# Nanobody edits against a bacterial topoisomerase zinc finger protein

The starting design is a nanobody that sits across a helix and a neighbouring strand of its target, a bacterial DNA topoisomerase type IA zinc finger domain-containing protein. All structures and binding outcomes here are computed predictions, not measurements.

Target: MRKTEFCNHYQAMSDHDECKIGVPYEKFIGLSYDQRPCFLRGCGPAPGGCEHQIFPTPDEIAIREAEMNKRYERMGKARKSIEFHLGGPWKRGTPGASGSIPCPNCDGTLRFSRAGYNGHIHAGCTTPNCCAWME

Starting binder: EVQLVESGGGLVQTGGSLRLSCTASGSISGINSIGWYRQVPGTQYELVAGITRGGRILYEDSVKGRFTISRDNAKNTLYLQMNSLKPEDTGMYYCAGYRAARGGFSWGQGTQVTVSS

Backbone model:
């Protein structure tokens, strides 16, 4: 999968994208995604770019990726612990359950629920910024 | 309410063996999973070995092949046989069980295991 880097001013919203410092969207009408100065994909931004563009350095990208991977790893360990204590993966007919178990990522408490209807897990650790998710 | 009481900890030399026991007081019906956790101070509780009501067993990777968990349901007792002990196995070992009906985790008081070189 091709990696796309974004200018530090780029912000994705739920129903649109915008520039945090207010460069108007109209300036980029008619450009493909890869041609806009807000995105860096292989060939770099379009000629004539944006005077305000700032892209993360390779080191900043690596840090962000490591943080994302660490977050996923923490979630995965927590999810596996919940599944073990609940007797295994959810399957149709399994009753809903909720409770608390030791967090596998820190010395805190992992609070959770697993829905009986679909097996979706909502979980969070009592330690701030440790792990939390909803499925 | 179920109380869990551990025994069998102590001081042992590298390469030695210990057998931990955990006896449940009261009814064990409703305990979905029970196991042994260990803690090095200042770190997370590590699930060393666990067994579910249905017999599914889990071991932490570093103890596989050296530790064996077993359960005697008639005696309400959980065992952890620890062989080929290493200094890295030193820690406080807790018997703990999860009860889905109560939504909670019951802990024993812990038993110290110290492995000297």
């Amino acid at each position: 999968m091709r990696k796309t880097e974004f200018c530090n001013h780029y912000q994705a919203m739920s129903d649109h994208d915008e520039c945090k410092i207010g460069v108007p969207y109209e300036k980029f009408i008619g450009l493909s995604y890869d041609q806009r100065p807000c995105f860096l994909r292989g060939c770099g931004p379009a000629p004539g770019g944006c005077e305000h563009q700032i892209f993360p350095t390779p080191d900043e990208i690596a840090i962000r990726e490591a943080e994302m991977n660490k977050r996923y790893e923490r979630m995965g360990k927590a999810r596996k612990s919940i599944e073990f204590h609940l007797g295994g993966p959810w399957k149709r007919g399994t009753p809903g359950a909720s409770g608390s178990i030791p967090c596998p990522n820190c010395d805190g408490t992992l609070r959770f629920s697993r829905a009986g209807y679909n097996g979706h897990i909502h979980a969070g650790c009592t330690t701030p910024n440790c792990c939390a998710w909803m499925e | 309410e179920v109380q869990l009481v551990e025994s069998g900890g102590g001081l042992v030399q590298t390469g030695g063996s210990l057998r931990l026991s955990c006896t449940a007081s009261g009814s064990i019906s409703g305990i979905n999973s029970i196991g042994w956790y260990r803690q090095v101070p200042g770190t997370q509780y590590e699930l060393v070995a666990g067994i579910t009501r249905g017999g599914r067993i889990l071991y932490e990777d570093s103890v596989k092949g050296r530790f064996t968990i077993s359960r005697d349901n008639a005696k309400n007792t959980l065992y952890l046989q620890m062989n080929s002990l290493k200094p890295e196995d030193t820690g406080m070992y807790y018997c703990a069980g999860y009860r889905a009906a109560r939504g909670g985790f019951s802990w024993g008081q812990g038993t110290q295991v110290t492995v000297s070189s």

Numbering is sequential along each chain. On the helix, binder Leu47, Thr52 and Leu58 surround target Phe84, while binder Ser33 and Tyr37 hydrogen-bond to target His85. The binder's CDR3 spans helix and strand, with Tyr98 and Phe105 both touching target His85 and Ile101. Each candidate modifies the parent sequence, the best design so far.

## Leu58Gly

Leu58Gly is predicted to make the binder far less potent than the parent sequence. In CDR2, Leu58 rests against target Phe84. Glycine removes that hydrophobic side chain and may loosen the backbone, either of which could explain why no reliable pose emerges. The edit is dropped.

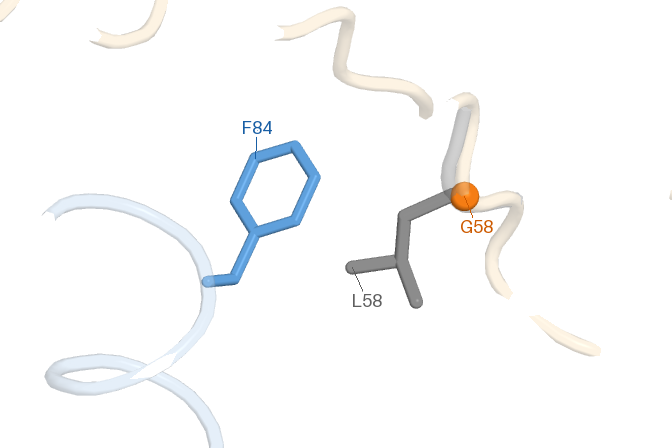
Leu58Gly overlaid on the parent pose near target Phe84, with the old side chain gray, the new residue orange and the target blue. Only one of the repeated predictions is pictured each time, with dashes for its possible hydrogen bonds; some don't hold up in repeat predictions, and the text doesn't count them.

## Ser33His/Gly103Tyr/Gly104Tyr

Following Ser33His/Gly103Tyr/Gly104Tyr, predicted binding is far weaker. In the parent, Ser33 hydrogen-bonds to target His85, Gly103 forms a backbone hydrogen bond with target Ser100, and Gly104 grazes that serine. The new rings may crowd these close approaches, but the candidate cannot be placed reliably and no single edit can be blamed. The parent stays.

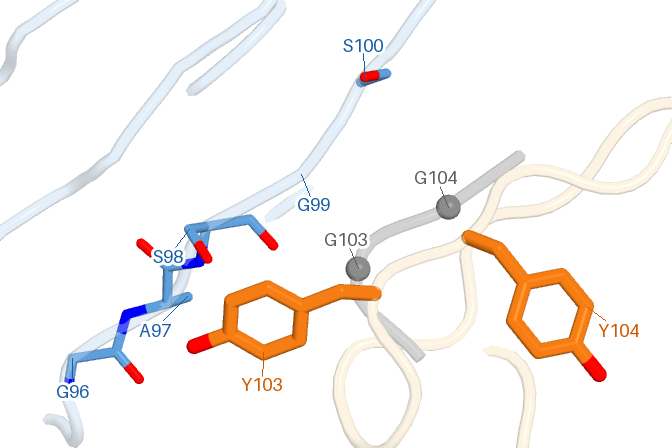
Gly103Tyr/Gly104Tyr overlaid on the parent pose beside target Gly96 through Ser100.

## Leu58Val/Phe105His

With Leu58Val/Phe105His, the computed verdict is a large impairment. Valine shortens the side chain that reaches target Phe84, and histidine puts a polar ring where phenylalanine meets target His85, Ile101 and Pro102. Either could reduce hydrophobic contact, although the resulting pose is uncertain. Neither is kept.

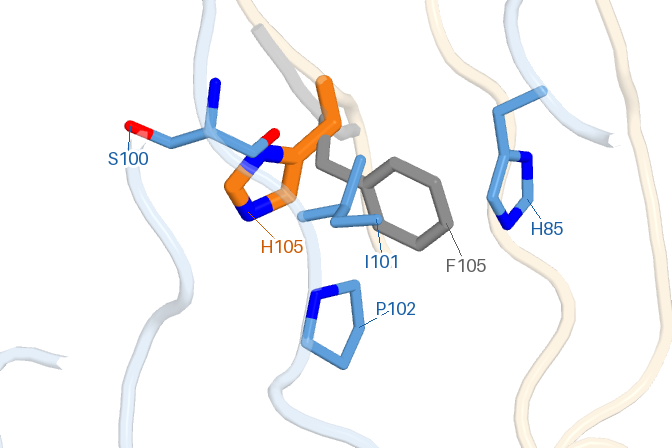
Phe105His overlaid on the parent pose near target His85, Ile101 and Pro102.

## Thr52Asn

Next to the parent sequence, the Thr52Asn variant is predicted to bind better. Threonine in CDR2 simply touches target Phe84. Asparagine keeps that contact, hydrogen-bonds to the Phe84 backbone and reaches target Gly87, suggesting that its amide suits the exposed backbone at the helix end.

Binder Asn32 also gains a hydrogen bond to the target Leu86 backbone, while framework Gln44, Leu47 and Trp107 lose contacts. The edit is carried forward.

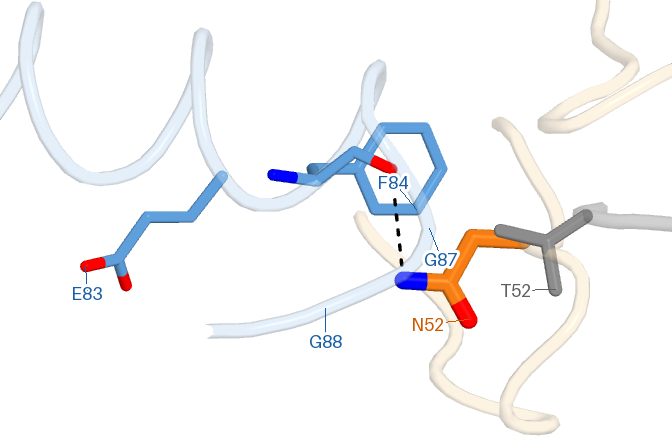
Thr52Asn with target Glu83, Phe84, Gly87 and Gly88.

## Asn52Val/Gly54Val/Gly103Asp

The binder bearing Asn52Val/Gly54Val/Gly103Asp is expected to engage the target far less tightly than its parent. Valine cannot reproduce the Asn52 side-chain hydrogen bond. The other edits add bulk near target Gly87 and charge near target Ser98 through Ser100, where the binder's glycines make only glancing contact. Any of these could explain the lack of a dependable pose, and all are discarded.

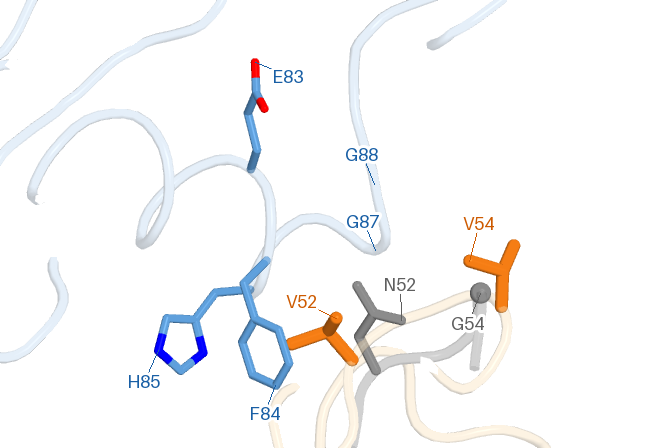
Asn52Val/Gly54Val overlaid on the parent pose near target Phe84, Gly87 and Gly88.

## Asn52Trp/Phe105His

Asn52Trp/Phe105His is predicted to leave the binder far less potent. A bulky indole replaces the amide bonded to the target Phe84 backbone, and histidine again brings polarity toward target Ile101 and Pro102. Crowding and poorer packing are both plausible, but the pose is unresolved. The parent is retained.

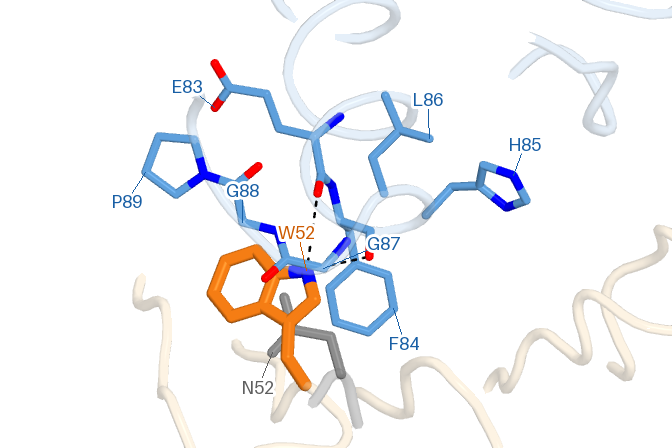
Asn52Trp with target Glu83 through Pro89.

## Gly30Ser/Phe105Pro

After Gly30Ser/Phe105Pro, modelled binding is much weaker. Gly30 in CDR1 has no lasting target contact, whereas Phe105 lies against target His85, Ile101 and Pro102. Proline, which may distort CDR3, is therefore the likelier cause, though there is no trustworthy pose to confirm it. Both edits are dropped.

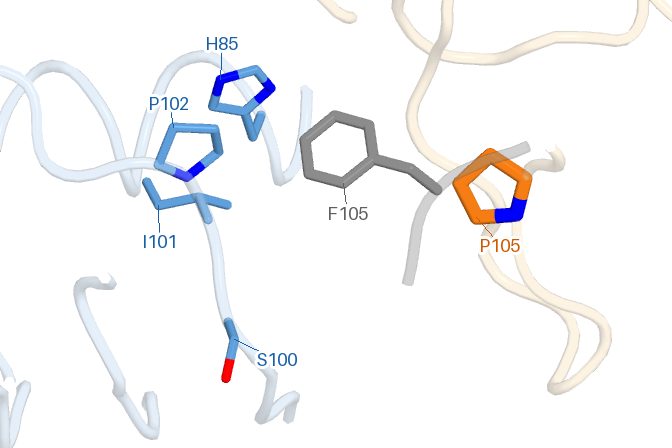
Phe105Pro overlaid on the parent pose near target His85, Ile101 and Pro102.

## Arg56Thr/Tyr98Phe

When Arg56Thr/Tyr98Phe is introduced, the predicted verdict is improvement. In CDR2, Thr56 settles against target Phe84, which arginine only brushes. In CDR3, Phe98 keeps tyrosine's contacts with target His85 and Ile101 and adds Phe112, so shedding the hydroxyl may suit this largely nonpolar patch.

Binder Asn32 loses its hydrogen bond to target Leu86. Both edits are carried forward, with their separate contributions unknown.

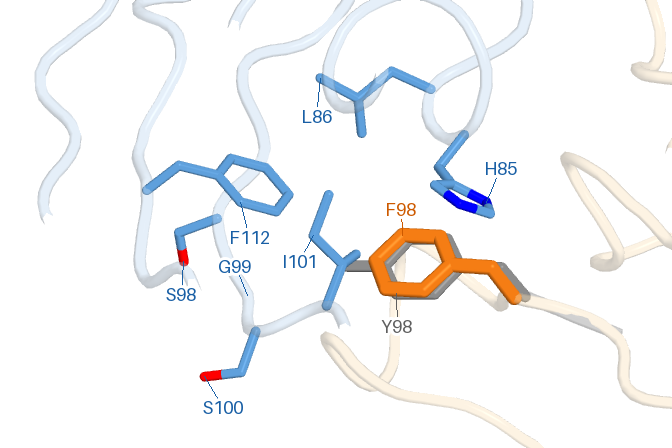
Tyr98Phe with target His85, Leu86, Ile101 and Phe112.

## Arg53Ser/Gly104Gln

Compared with its parent, the Arg53Ser/Gly104Gln variant is computed to bind better. Both positions stay peripheral: Ser53 skims target Leu86 as well as Gly87, and Gln104, like glycine, hardly meets target Ser100.

These contacts do not explain the gain, which may be indirect. Binder Tyr37 gains a hydrogen bond to target His85, while binder Phe98 and Trp107 pick up contacts with target Gly99 and Pro102, respectively. Both edits are kept.

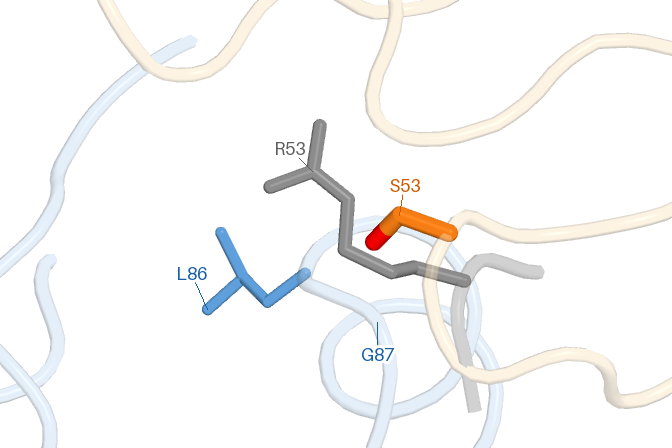
Arg53Ser with target Leu86 and Gly87.

## Gly30Asn/Arg99Ser

The binder bearing Gly30Asn/Arg99Ser is predicted to engage the target about as tightly as its parent. Neither the CDR1 nor the CDR3 position touches the target consistently, before or after, which fits the neutral result. The parent sequence is unchanged.

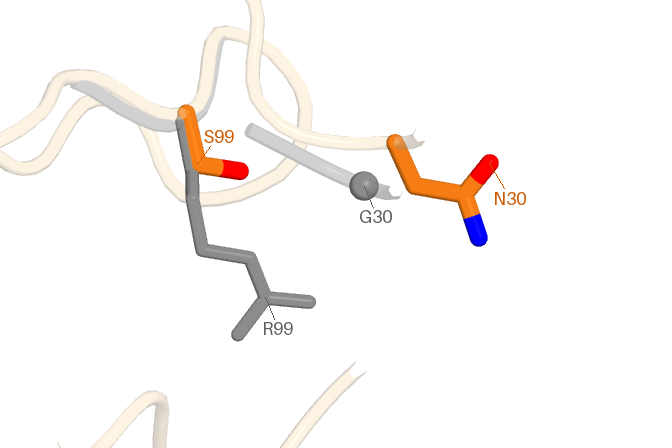
Gly30Asn/Arg99Ser, with no target residue near enough to draw.

## Asn52Ile/Phe105Thr

Asn52Ile/Phe105Thr is expected to render the binder far less potent. Isoleucine's side chain cannot hydrogen-bond to the target Phe84 backbone, and threonine offers target Ile101 and Pro102 a small, polar partner in place of a ring. Either may contribute. The candidate finds no convincing pose and is set aside.

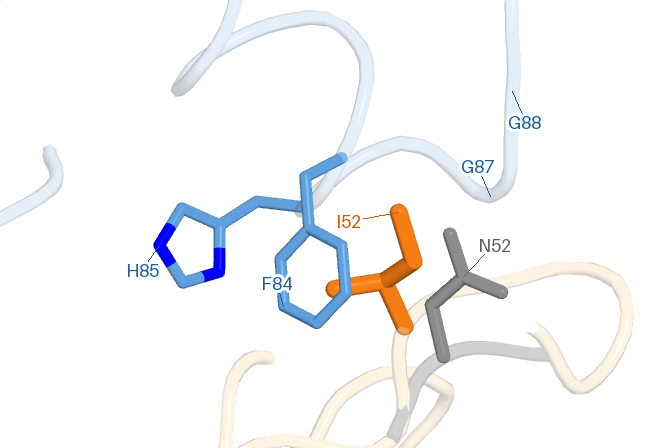
Asn52Ile overlaid on the parent pose near target Phe84, His85 and Gly87.

## Asn32Leu/Ser33Gln/Leu58Tyr

Following Asn32Leu/Ser33Gln/Leu58Tyr, computed binding is far weaker. In the parent, Asn32 lightly touches target His85 and Leu86, Ser33 fits against target Phe84 and hydrogen-bonds to His85, and Leu58 also meets Phe84. Larger residues at binder positions 33 and 58 may overfill the space along the helix, but the new contacts are uncertain. None of the edits is kept.

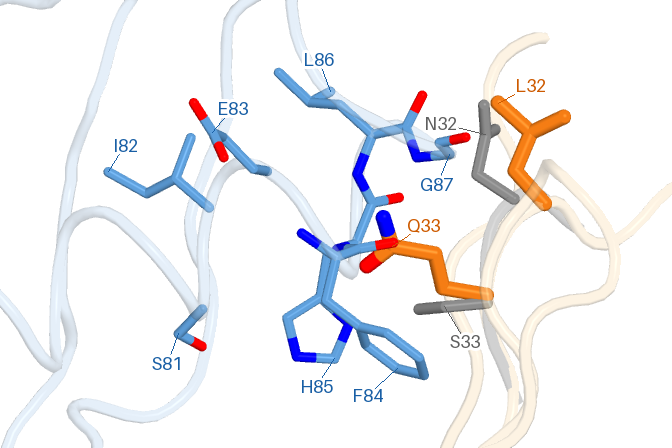
Asn32Leu/Ser33Gln overlaid on the parent pose beside target Ser81 through Gly87.

## Gly50Ser/Ile51Leu

For Gly50Ser/Ile51Leu, the predicted verdict is essentially no change. In CDR2, Ser50 contacts target Phe84 more fully than glycine does, while position 51 remains marginal. Binder Tyr37 loses its hydrogen bond to target His85, possibly offsetting the added contact. The parent stays.

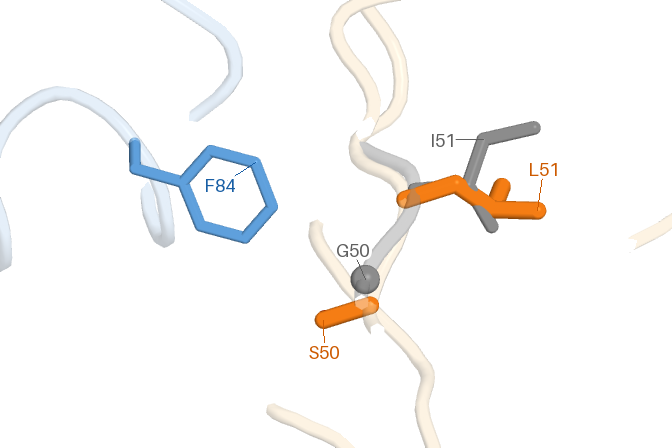
Gly50Ser/Ile51Leu with target Phe84.

## Gly50Lys/Phe105Leu

Next to the parent sequence, the Gly50Lys/Phe105Leu variant is predicted to bind far worse. Lysine puts a long, charged chain where glycine just reaches target Phe84. Leucine is smaller than the ring it replaces beside target His85, Ile101 and Pro102, but remains hydrophobic. This candidate has no reliable pose, cannot alone separate the two effects, and is dropped.

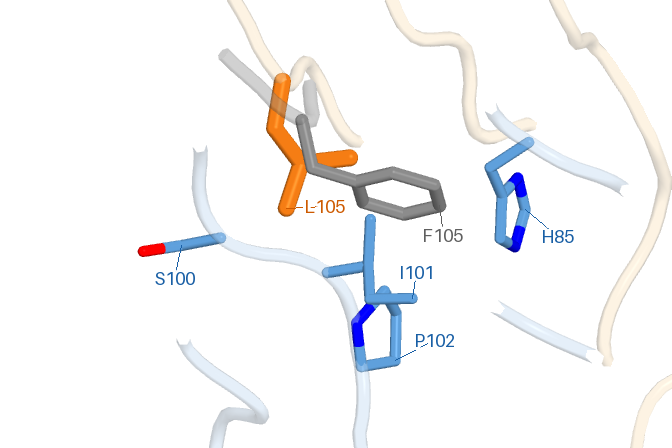
Phe105Leu overlaid on the parent pose near target His85, Ile101 and Pro102.

## Gly30Asn/Ile31Leu/Phe105Leu

The binder bearing Gly30Asn/Ile31Leu/Phe105Leu is modelled as engaging the target more tightly than its parent. Neither CDR1 position makes a lasting contact, and Leu105 keeps target Pro102 while giving up His85 and Ile101. Binder Tyr37 now lies against target His85 and Pro102, perhaps using the freed space, and binder Asn32 regains its hydrogen bond to the target Leu86 backbone.

All three edits are kept, with none individually credited. Since Leu105 is tolerated here, Gly50Lys probably accounts for the preceding loss.

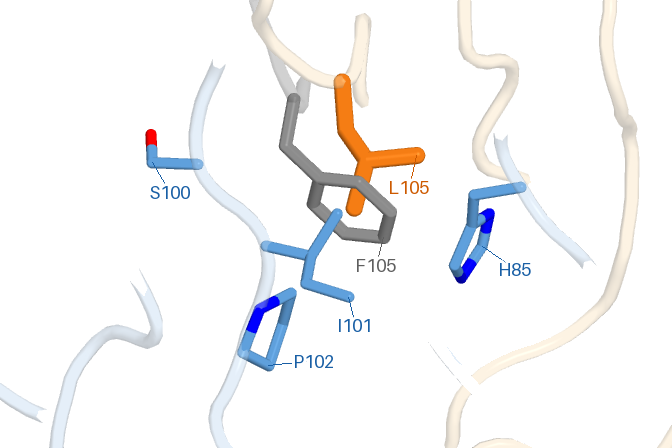
Phe105Leu with target His85, Ser100, Ile101 and Pro102.

## The accumulated edits

The best design combines Gly30Asn/Ile31Leu/Thr52Asn/Arg53Ser/Arg56Thr/Tyr98Phe/Gly104Gln/Phe105Leu. It is predicted to bind far better than the starting design, through a confidently modelled interface.

Final binder: EVQLVESGGGLVQTGGSLRLSCTASGSISNLNSIGWYRQVPGTQYELVAGINSGGTILYEDSVKGRFTISRDNAKNTLYLQMNSLKPEDTGMYYCAGFRAARGQLSWGQGTQVTVSS

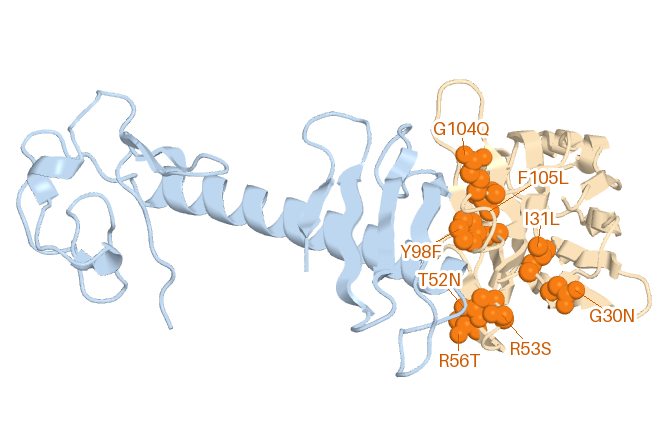
The final complex, with the target pale blue, the binder pale orange and side chains that differ from the start as orange spheres.

The predictions favor a binder that encloses target Phe84, here with Leu47, Thr56 and Leu58, and offers compact polar groups to the helix end. Binder Ser33, along with framework Tyr37, hydrogen-bonds to target His85, while binder Asn52, Asn32 and Gly54 bond to the target backbone at Phe84, Leu86 and Gly87, respectively.

Toward the strand, they favor nonpolar side chains: binder Phe98 against target Leu86, Ile101 and Phe112, and binder Leu105 and Trp107 against target Pro102. Binder Gly103 pairs with the target Ser100 backbone.

The clearest change to avoid is removing the Leu58 side chain. With less certainty, because the edits come in combinations, the predictions also disfavor larger residues at binder positions 33 and 103, lysine at 50, hydrophobic replacements for Asn52, and polar residues or proline at 105.